# A minibinder against a bacterial DUF6036 domain-containing protein

A leucine near the N terminus of the target, a bacterial DUF6036 domain-containing protein, lay where two helices of a 74-residue minibinder converged on its surface. Nothing here was measured; every structure and every effect on binding is a prediction.

Target sequence: MLLQKLDTVIELLTDLRAAGCISGFTLIGGLAVSTWSTPRATRDIDLLVLVDTDKLQQIVTAFCDAGLHAELRRGDYNDPVPYLIRADAVDILVATRAYEAEAIRQSINVAAVAGKTVPVASPEFLIVLKLKAGGPQDLLDVQELLASGLVNRELLAELTARYKVQLTT

Starting binder: SEENMTPEERKKVRRLAEETLDILVKYDEKEAAKELDKLFKENGVDKKLLRKIKRFLNRKYVFGHIAVQFLDRM

Predicted complex (target, then binder):
């Protein structure tokens, strides 16, 4: 079940962070958007992790030891970025850009299950990430986040200027 | 809306929402459905209360909509 898989993944990443194997992680993508706005159906779990590339295999090993089918995958064949750890319906992107690392550092802890929290990318950083991706669903997600009333518009203006993205109408 | 709930009803809705999440983490789909049917029957969960539980899940928990999708398939 997706929820059991999510709980296992969050626990693994939390343990790896406590052990110093990763610097941090955050929930992104559709689940993160649903946290701040009107929930929508999603089957995928998207995470962003800050980690040195020489430690990526330790993450894969930890996932496999927990019974998840995990493997390292590169992005596009000509993309100099990123490494993607894929475990069934869970995609873990490795943070390589400044705005990705900062999205992790500025993440907000949100209730997940029974006394547990998960770091979630802030509404402002989700908008930056979605504008960088620029697909049709990404732009719809930006509009949902803006409509939520949770976006600090002054901060968003600073981030869009800093990371060279533009809000479209 | 949740504004129409007594403090006692709000506490019950929260408890049942949290127990729903715990069941969904612990059990495979078949067993989770059986455990949820038992939980809801034992607590007198009708359609109105179930809608309040689903709303609470969606608003308070990052994974609440996954739980609601499961409940909708039951």
């Amino acid at each position: 079940m997706l929820l059991q898989k999510l709980d296992t993944v969050i626990e693994l990443l939390t343990d790896l962070r406590a052990a110093g194997c990763i610097s941090g992680f955050t929930l992104i993508g559709g689940l993160a958007v649903s946290t701040w706005s009107t929930p929508r159906a999603t089957r995928d779990i998207d995470l962003l992790v800050l980690v040195d590339t020489d430690k990526l295999q330790q993450i894969v090993t930890a996932f496999c030891d927990a019974g998840l089918h995990a493997e390292l995958r590169r992005g596009d064949y000509n993309d100099p970025v990123p490494y993607l750890i894929r475990a069934d319906a869970v995609d873990i992107l490795v943070a390589t850009r400044a705005y990705e690392a900062e999205a992790i550092r500025q993440s907000i802890n949100v209730a997940a299950v029974a006394g547990k929290t998960v770091p979630v990318a802030s509404p402002e950083f989700l908008i930056v990430l979605k504008l960088k991706a620029g697909g049709p669903q990404d732009l719809l997600d930006v509009q949902e986040l803006l409509a939520s009333g949770l976006v600090n518009r002054e901060l968003l203006a600073e981030l869009t200027a800093r990371y060279k993205v533009q809000l479209t109408t | 809306s949740e504004e129409n709930m007594t403090p006692e009803e709000r506490k019950k809705v929260r408890r049942l929402a949290e127990e729903t999440l715990d069941i969904l983490v612990k059990y495979d789909e078949k067993e989770a459905a059986k455990e949820l049917d038992k939980l809801f029957k034992e607590n007198g969960v009708d359609k109105k209360l179930l809608r309040k539980i689903k709303r609470f899940l969606n608003r308070k928990y990052v994974f609440g909509h996954i739980a609601v999708q499961f409940l909708d398939r039951m």

That leucine, target Leu3, shared a helix with Gln4, Leu6 and Asp7, and was met by binder Leu24 and Val25 from helix 1 and Phe63 from helix 4. Binder Tyr61 and Val62 lay along the target strand carrying Ala111 and Ala112, while the rest of helix 4 reached target Leu31, Ala41 and Met1. Each mutant was made from, and compared with, the best design so far, the baseline.

## Helix 1, facing target Ala114 and Gln4

Per the model, binding after changing binder Asp22 to Lys moved neither up nor down. The aspartate had only grazed target Ala114, a loop residue, and the longer lysine settled against it. That extra contact apparently counted for little, and Asp22 stayed.

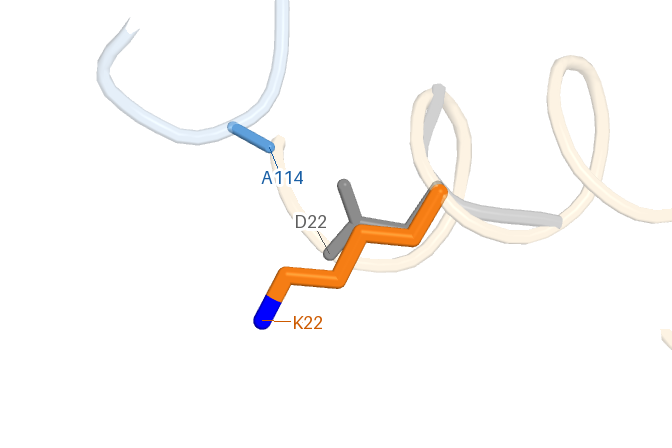
Asp22 to Lys beside target Ala114, with the old side chain in gray, the new one in orange and the target in blue. Here and below, any dashes link polar atoms that lie close in one sampled model; the text goes by what most predictions agree on, which may be fewer bonds.

With Asp22 to Glu, the binder's predicted hold on the target was essentially unchanged. Glutamate still only brushed Ala114; elsewhere, binder Val62 picked up target Val110, and the backbone of binder Lys26 lost its hydrogen bond to target Gln4. Position 22 seemed indifferent to the sign of its charge, and the baseline stood.

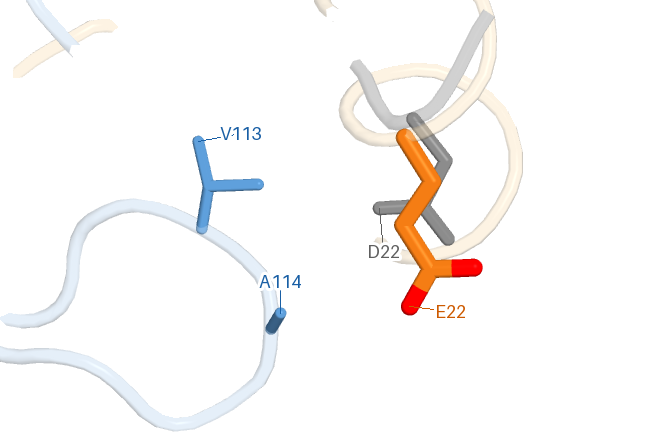
Asp22 to Glu, with target Val113 and Ala114.

All told, the Lys26 to Gly mutant was predicted to bind far more strongly, and it became the baseline. This position, at the end of helix 1, gave up its backbone hydrogen bond and was left scarcely touching Gln4. Farther away, binder Tyr61 gained target Ala112 and Ala114, Val62 traded target Thr35 and Ala112 for Leu31, and binder Ile66 left target Leu2. Glycine permits backbone angles that often suit a helix terminus, so it may have let the binder reseat itself; the local contacts alone did not explain the gain.

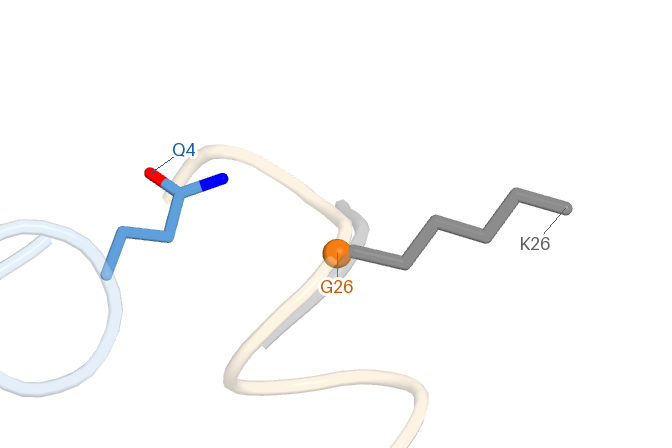
Lys26 to Gly, with target Gln4.

Modelled binding after Glu18 to Lys, earlier in binder helix 1, moved sharply downward. Lysine rested on target Ala114, which glutamate had hardly reached, so the contacts offered no explanation. The charge reversal may have upset electrostatics within the binder, which is rich in basic residues nearby. Glu18 was retained.

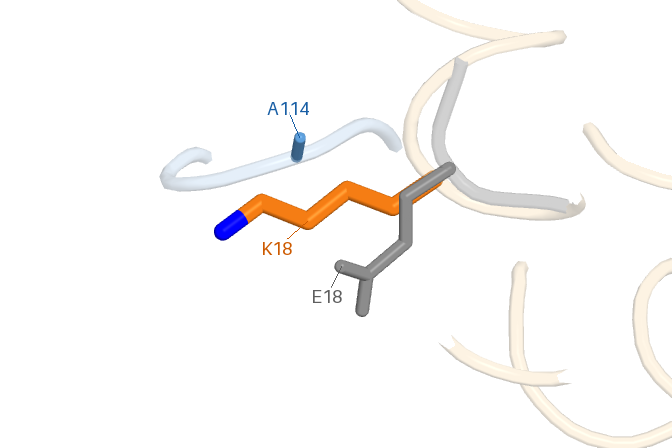
Glu18 to Lys, with target Ala114.

## Helix 4 and the loop leading into it

With binder Tyr61 to Ile, the computed hold loosened greatly. From its loop, the tyrosine had covered target Ala111, Ala112, Val113 and Ala114, whereas isoleucine reached only Ala112. Binder Phe63 also shifted toward target Leu31 and Val118, losing Asp7 and its main-chain hydrogen bond with Ala112. A broad ring probably suited this alanine-rich stretch better than a compact, branched side chain, and Tyr61 was kept.

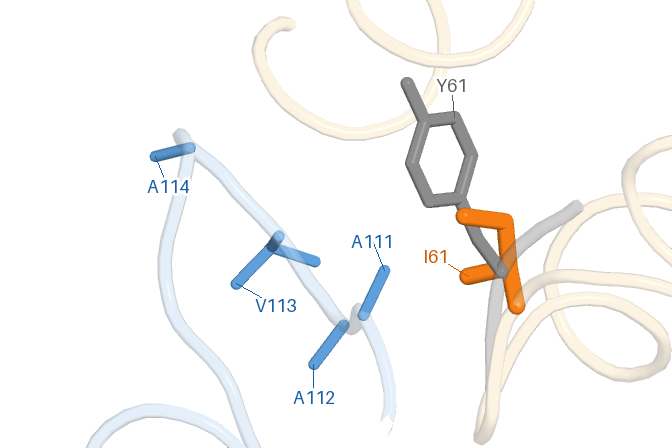
Tyr61 to Ile, with target Ala111, Ala112, Val113 and Ala114.

Overall, the Phe63 to Tyr mutant bound more strongly in the model and was carried forward. The ring stayed against target Leu3, Leu6, Asp7, Ala112 and Val113, and the main-chain bond with Ala112 survived. Tyrosine added a hydrogen bond to Asp7, although it lost target Ile10 and binder Leu24 slipped off Leu3. The likely benefit was a hydroxyl paired with the carboxylate at the edge of an otherwise hydrophobic patch.

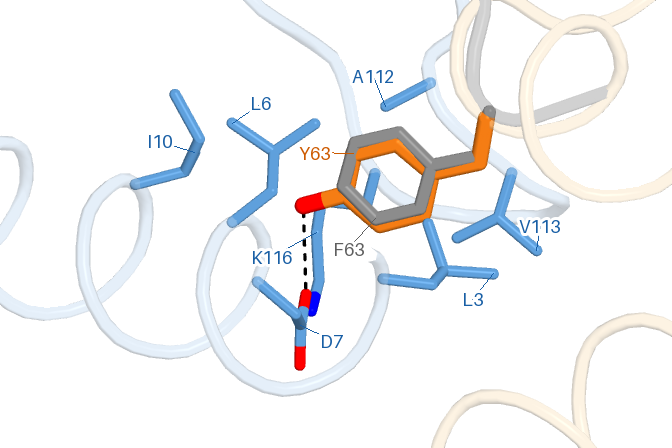
Phe63 to Tyr, with target Leu3, Leu6, Asp7, Ile10, Ala112 and Val113.

Relative to that new baseline, predicted binding after Tyr63 to Val fell steeply. Valine kept target Leu3 and Leu6 and touched Leu31, but lost Asp7, Ala112 and Val113, along with the hydrogen bonds. Binder Leu21, Asn58 and Tyr61 also shed contacts, against gains by Leu24 and Val25. Valine was presumably too short to bridge the target's helix and strand, so Tyr63 remained.

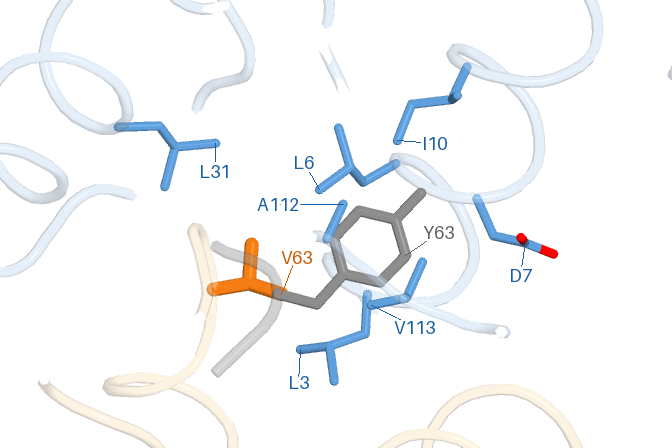
Tyr63 to Val, with target Leu3, Leu6, Asp7, Leu31, Ala112 and Val113.

With Gln69 to Leu, farther along helix 4, the binder's expected grip stayed about the same. Both side chains lay against target Ala41, but only glutamine hydrogen-bonded to the backbone of target Thr42. Either that bond was worth little, as is common where water competes, or leucine's nonpolar surface compensated. The baseline kept Gln69.

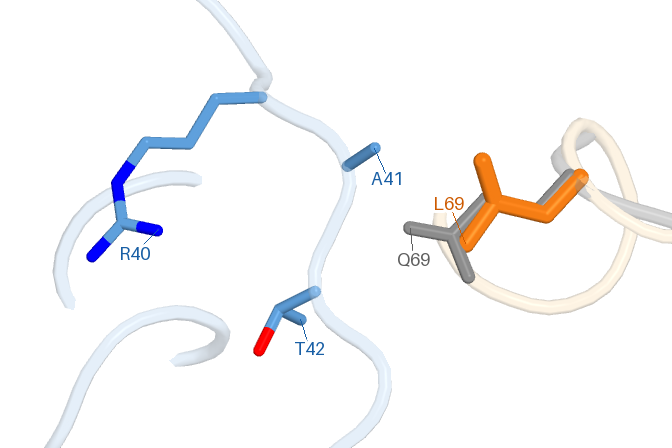
Gln69 to Leu, with target Arg40, Ala41 and Thr42.

## Against the target's N terminus

On balance, the Leu24 to His mutant was predicted to bind more weakly and was set aside. In the baseline this helix 1 leucine leaned on target Met1, and histidine reached both Met1 and Leu3. Despite the added contact, a polar imidazole was probably a poor partner for these greasy side chains.

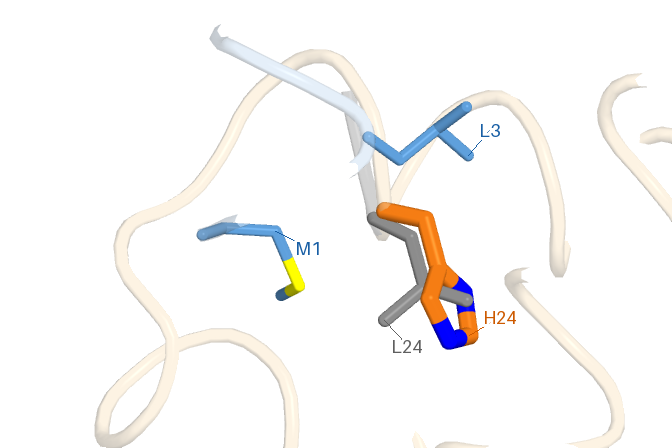
Leu24 to His, with target Met1 and Leu3.

In the model, binding after Leu24 to Met did not move appreciably, and Leu24 stayed. Methionine added target Leu3 to the Met1 contact just as histidine had, but without the penalty. Together, these substitutions suggested that nonpolar character mattered more here than extra reach.

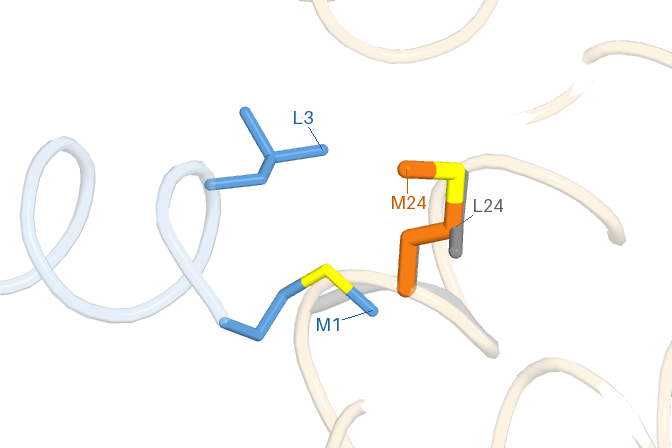
Leu24 to Met, with target Met1 and Leu3.

## Along the target strand at Ala112

With binder Tyr61 to Leu, the modelled hold slackened markedly. Leucine kept target Ala112 and Val113 but lost Ala111 and Ala114 at either end, while binder Val62 exchanged target Val118 for Ala112 and Leu24 regained Leu3. Leucine lacks isoleucine's beta branch, so their shared shortcoming was more plausibly the loss of tyrosine's long, flat side chain.

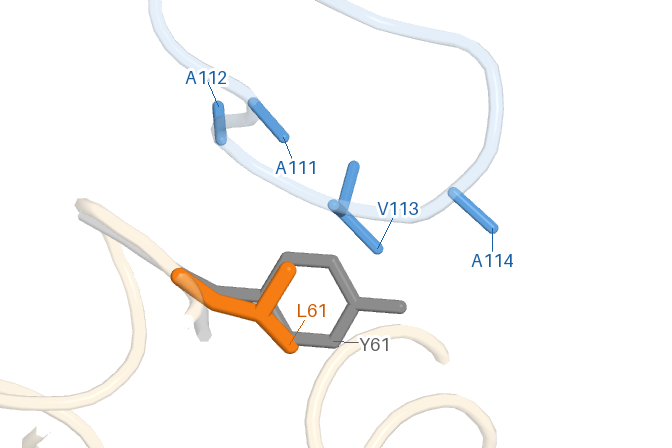
Tyr61 to Leu, with target Ala111 through Ala114.

All told, the Tyr61 to Val mutant was computed to bind far more weakly. The model could not place this binder with confidence, so there were no reliable contacts to compare with the tyrosine's coverage of the strand. The result agreed with the other aliphatic substitutions here, and Tyr61 remained.

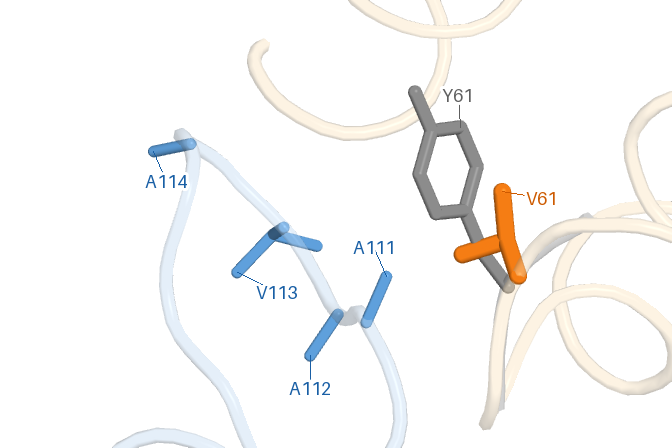
Tyr61 to Val, with target Ala111 through Ala114.

Per the model, binding after changing binder Tyr63 to Asn dropped far below the baseline, which stood. The bound arrangement was again too uncertain to read. Asparagine can donate a hydrogen bond but, like valine, presumably lacked the size to span target Leu3, Asp7 and Val113 as tyrosine had.

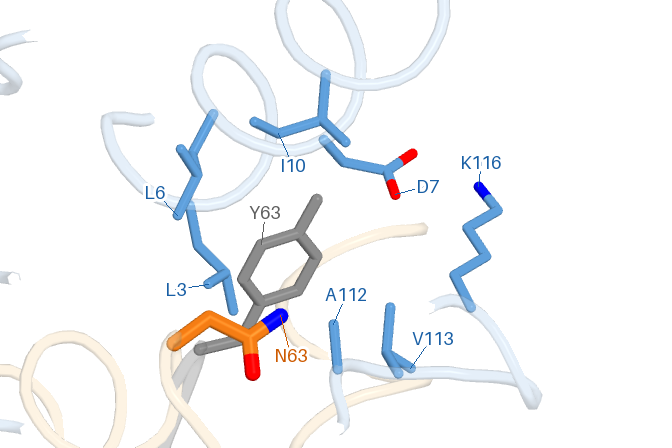
Tyr63 to Asn, with target Leu3, Leu6, Asp7, Ile10, Ala112 and Val113.

## Around the turn between helices 1 and 2

With Val25 to Leu, the binder's predicted hold tightened, and the substitution joined the baseline. Leucine preserved valine's contact with target Leu3 and its backbone hydrogen bond to Gln4, and extended to Asp7. The backbone of binder Leu24 also gained a hydrogen bond to Gln4. The longer side chain, which is also more comfortable in a helix, may have seated the end of helix 1 more snugly.

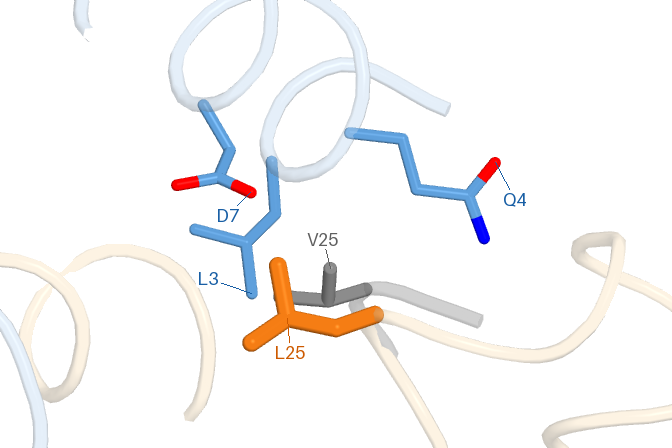
Val25 to Leu, with target Leu3, Gln4 and Asp7.

Taken as a whole, the Glu29 to Ala mutant was predicted to bind much as the baseline did, and it was not adopted. The glutamate, in binder helix 2, had rested on target Met1, which alanine only skimmed. That contact appeared dispensable.

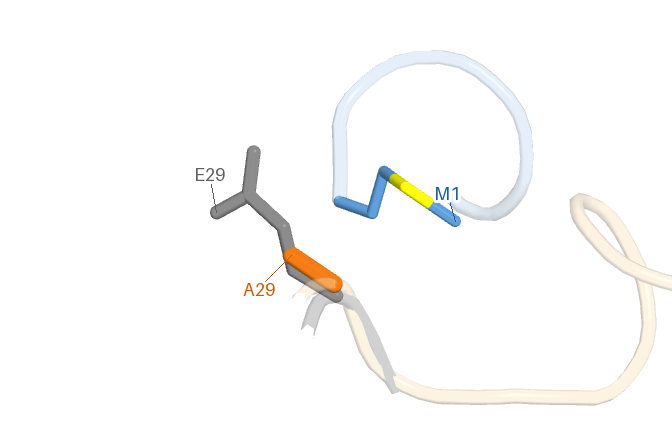
Glu29 to Ala, with target Met1.

## The whole interface

The best design combined Lys26 to Gly, Phe63 to Tyr and Val25 to Leu, and its predicted binding was far better than that of the starting binder, with a confidently modelled interface.

Final binder: SEENMTPEERKKVRRLAEETLDILLGYDEKEAAKELDKLFKENGVDKKLLRKIKRFLNRKYVYGHIAVQFLDRM

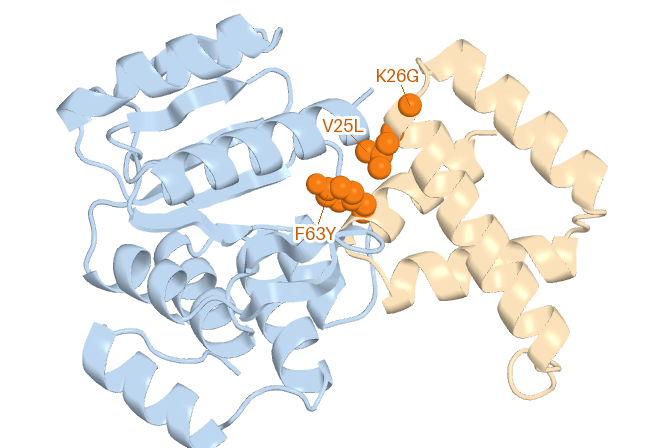
The final complex, with the target in pale blue, the binder in pale orange and the side chains that differ from the start as orange spheres.

The predictions favored tyrosines at binder positions 61 and 63, the first lying along target Ala111 to Ala114, the second bridging the Leu3 helix and the strand while hydrogen-bonding to Asp7. Between them, Val62, which was never varied, paired its backbone with target Ala111. At the end of helix 1 they favored a nonpolar leucine or methionine at 24, leucine at 25 against target Leu3 and Asp7, and glycine at 26, with the neighboring backbone bonded to Gln4.

Binder positions 22, 29 and 69 tolerated the substitutions tried. What the predictions argued against was a smaller, nonaromatic side chain at 61 or 63, histidine at 24, and lysine in place of Glu18.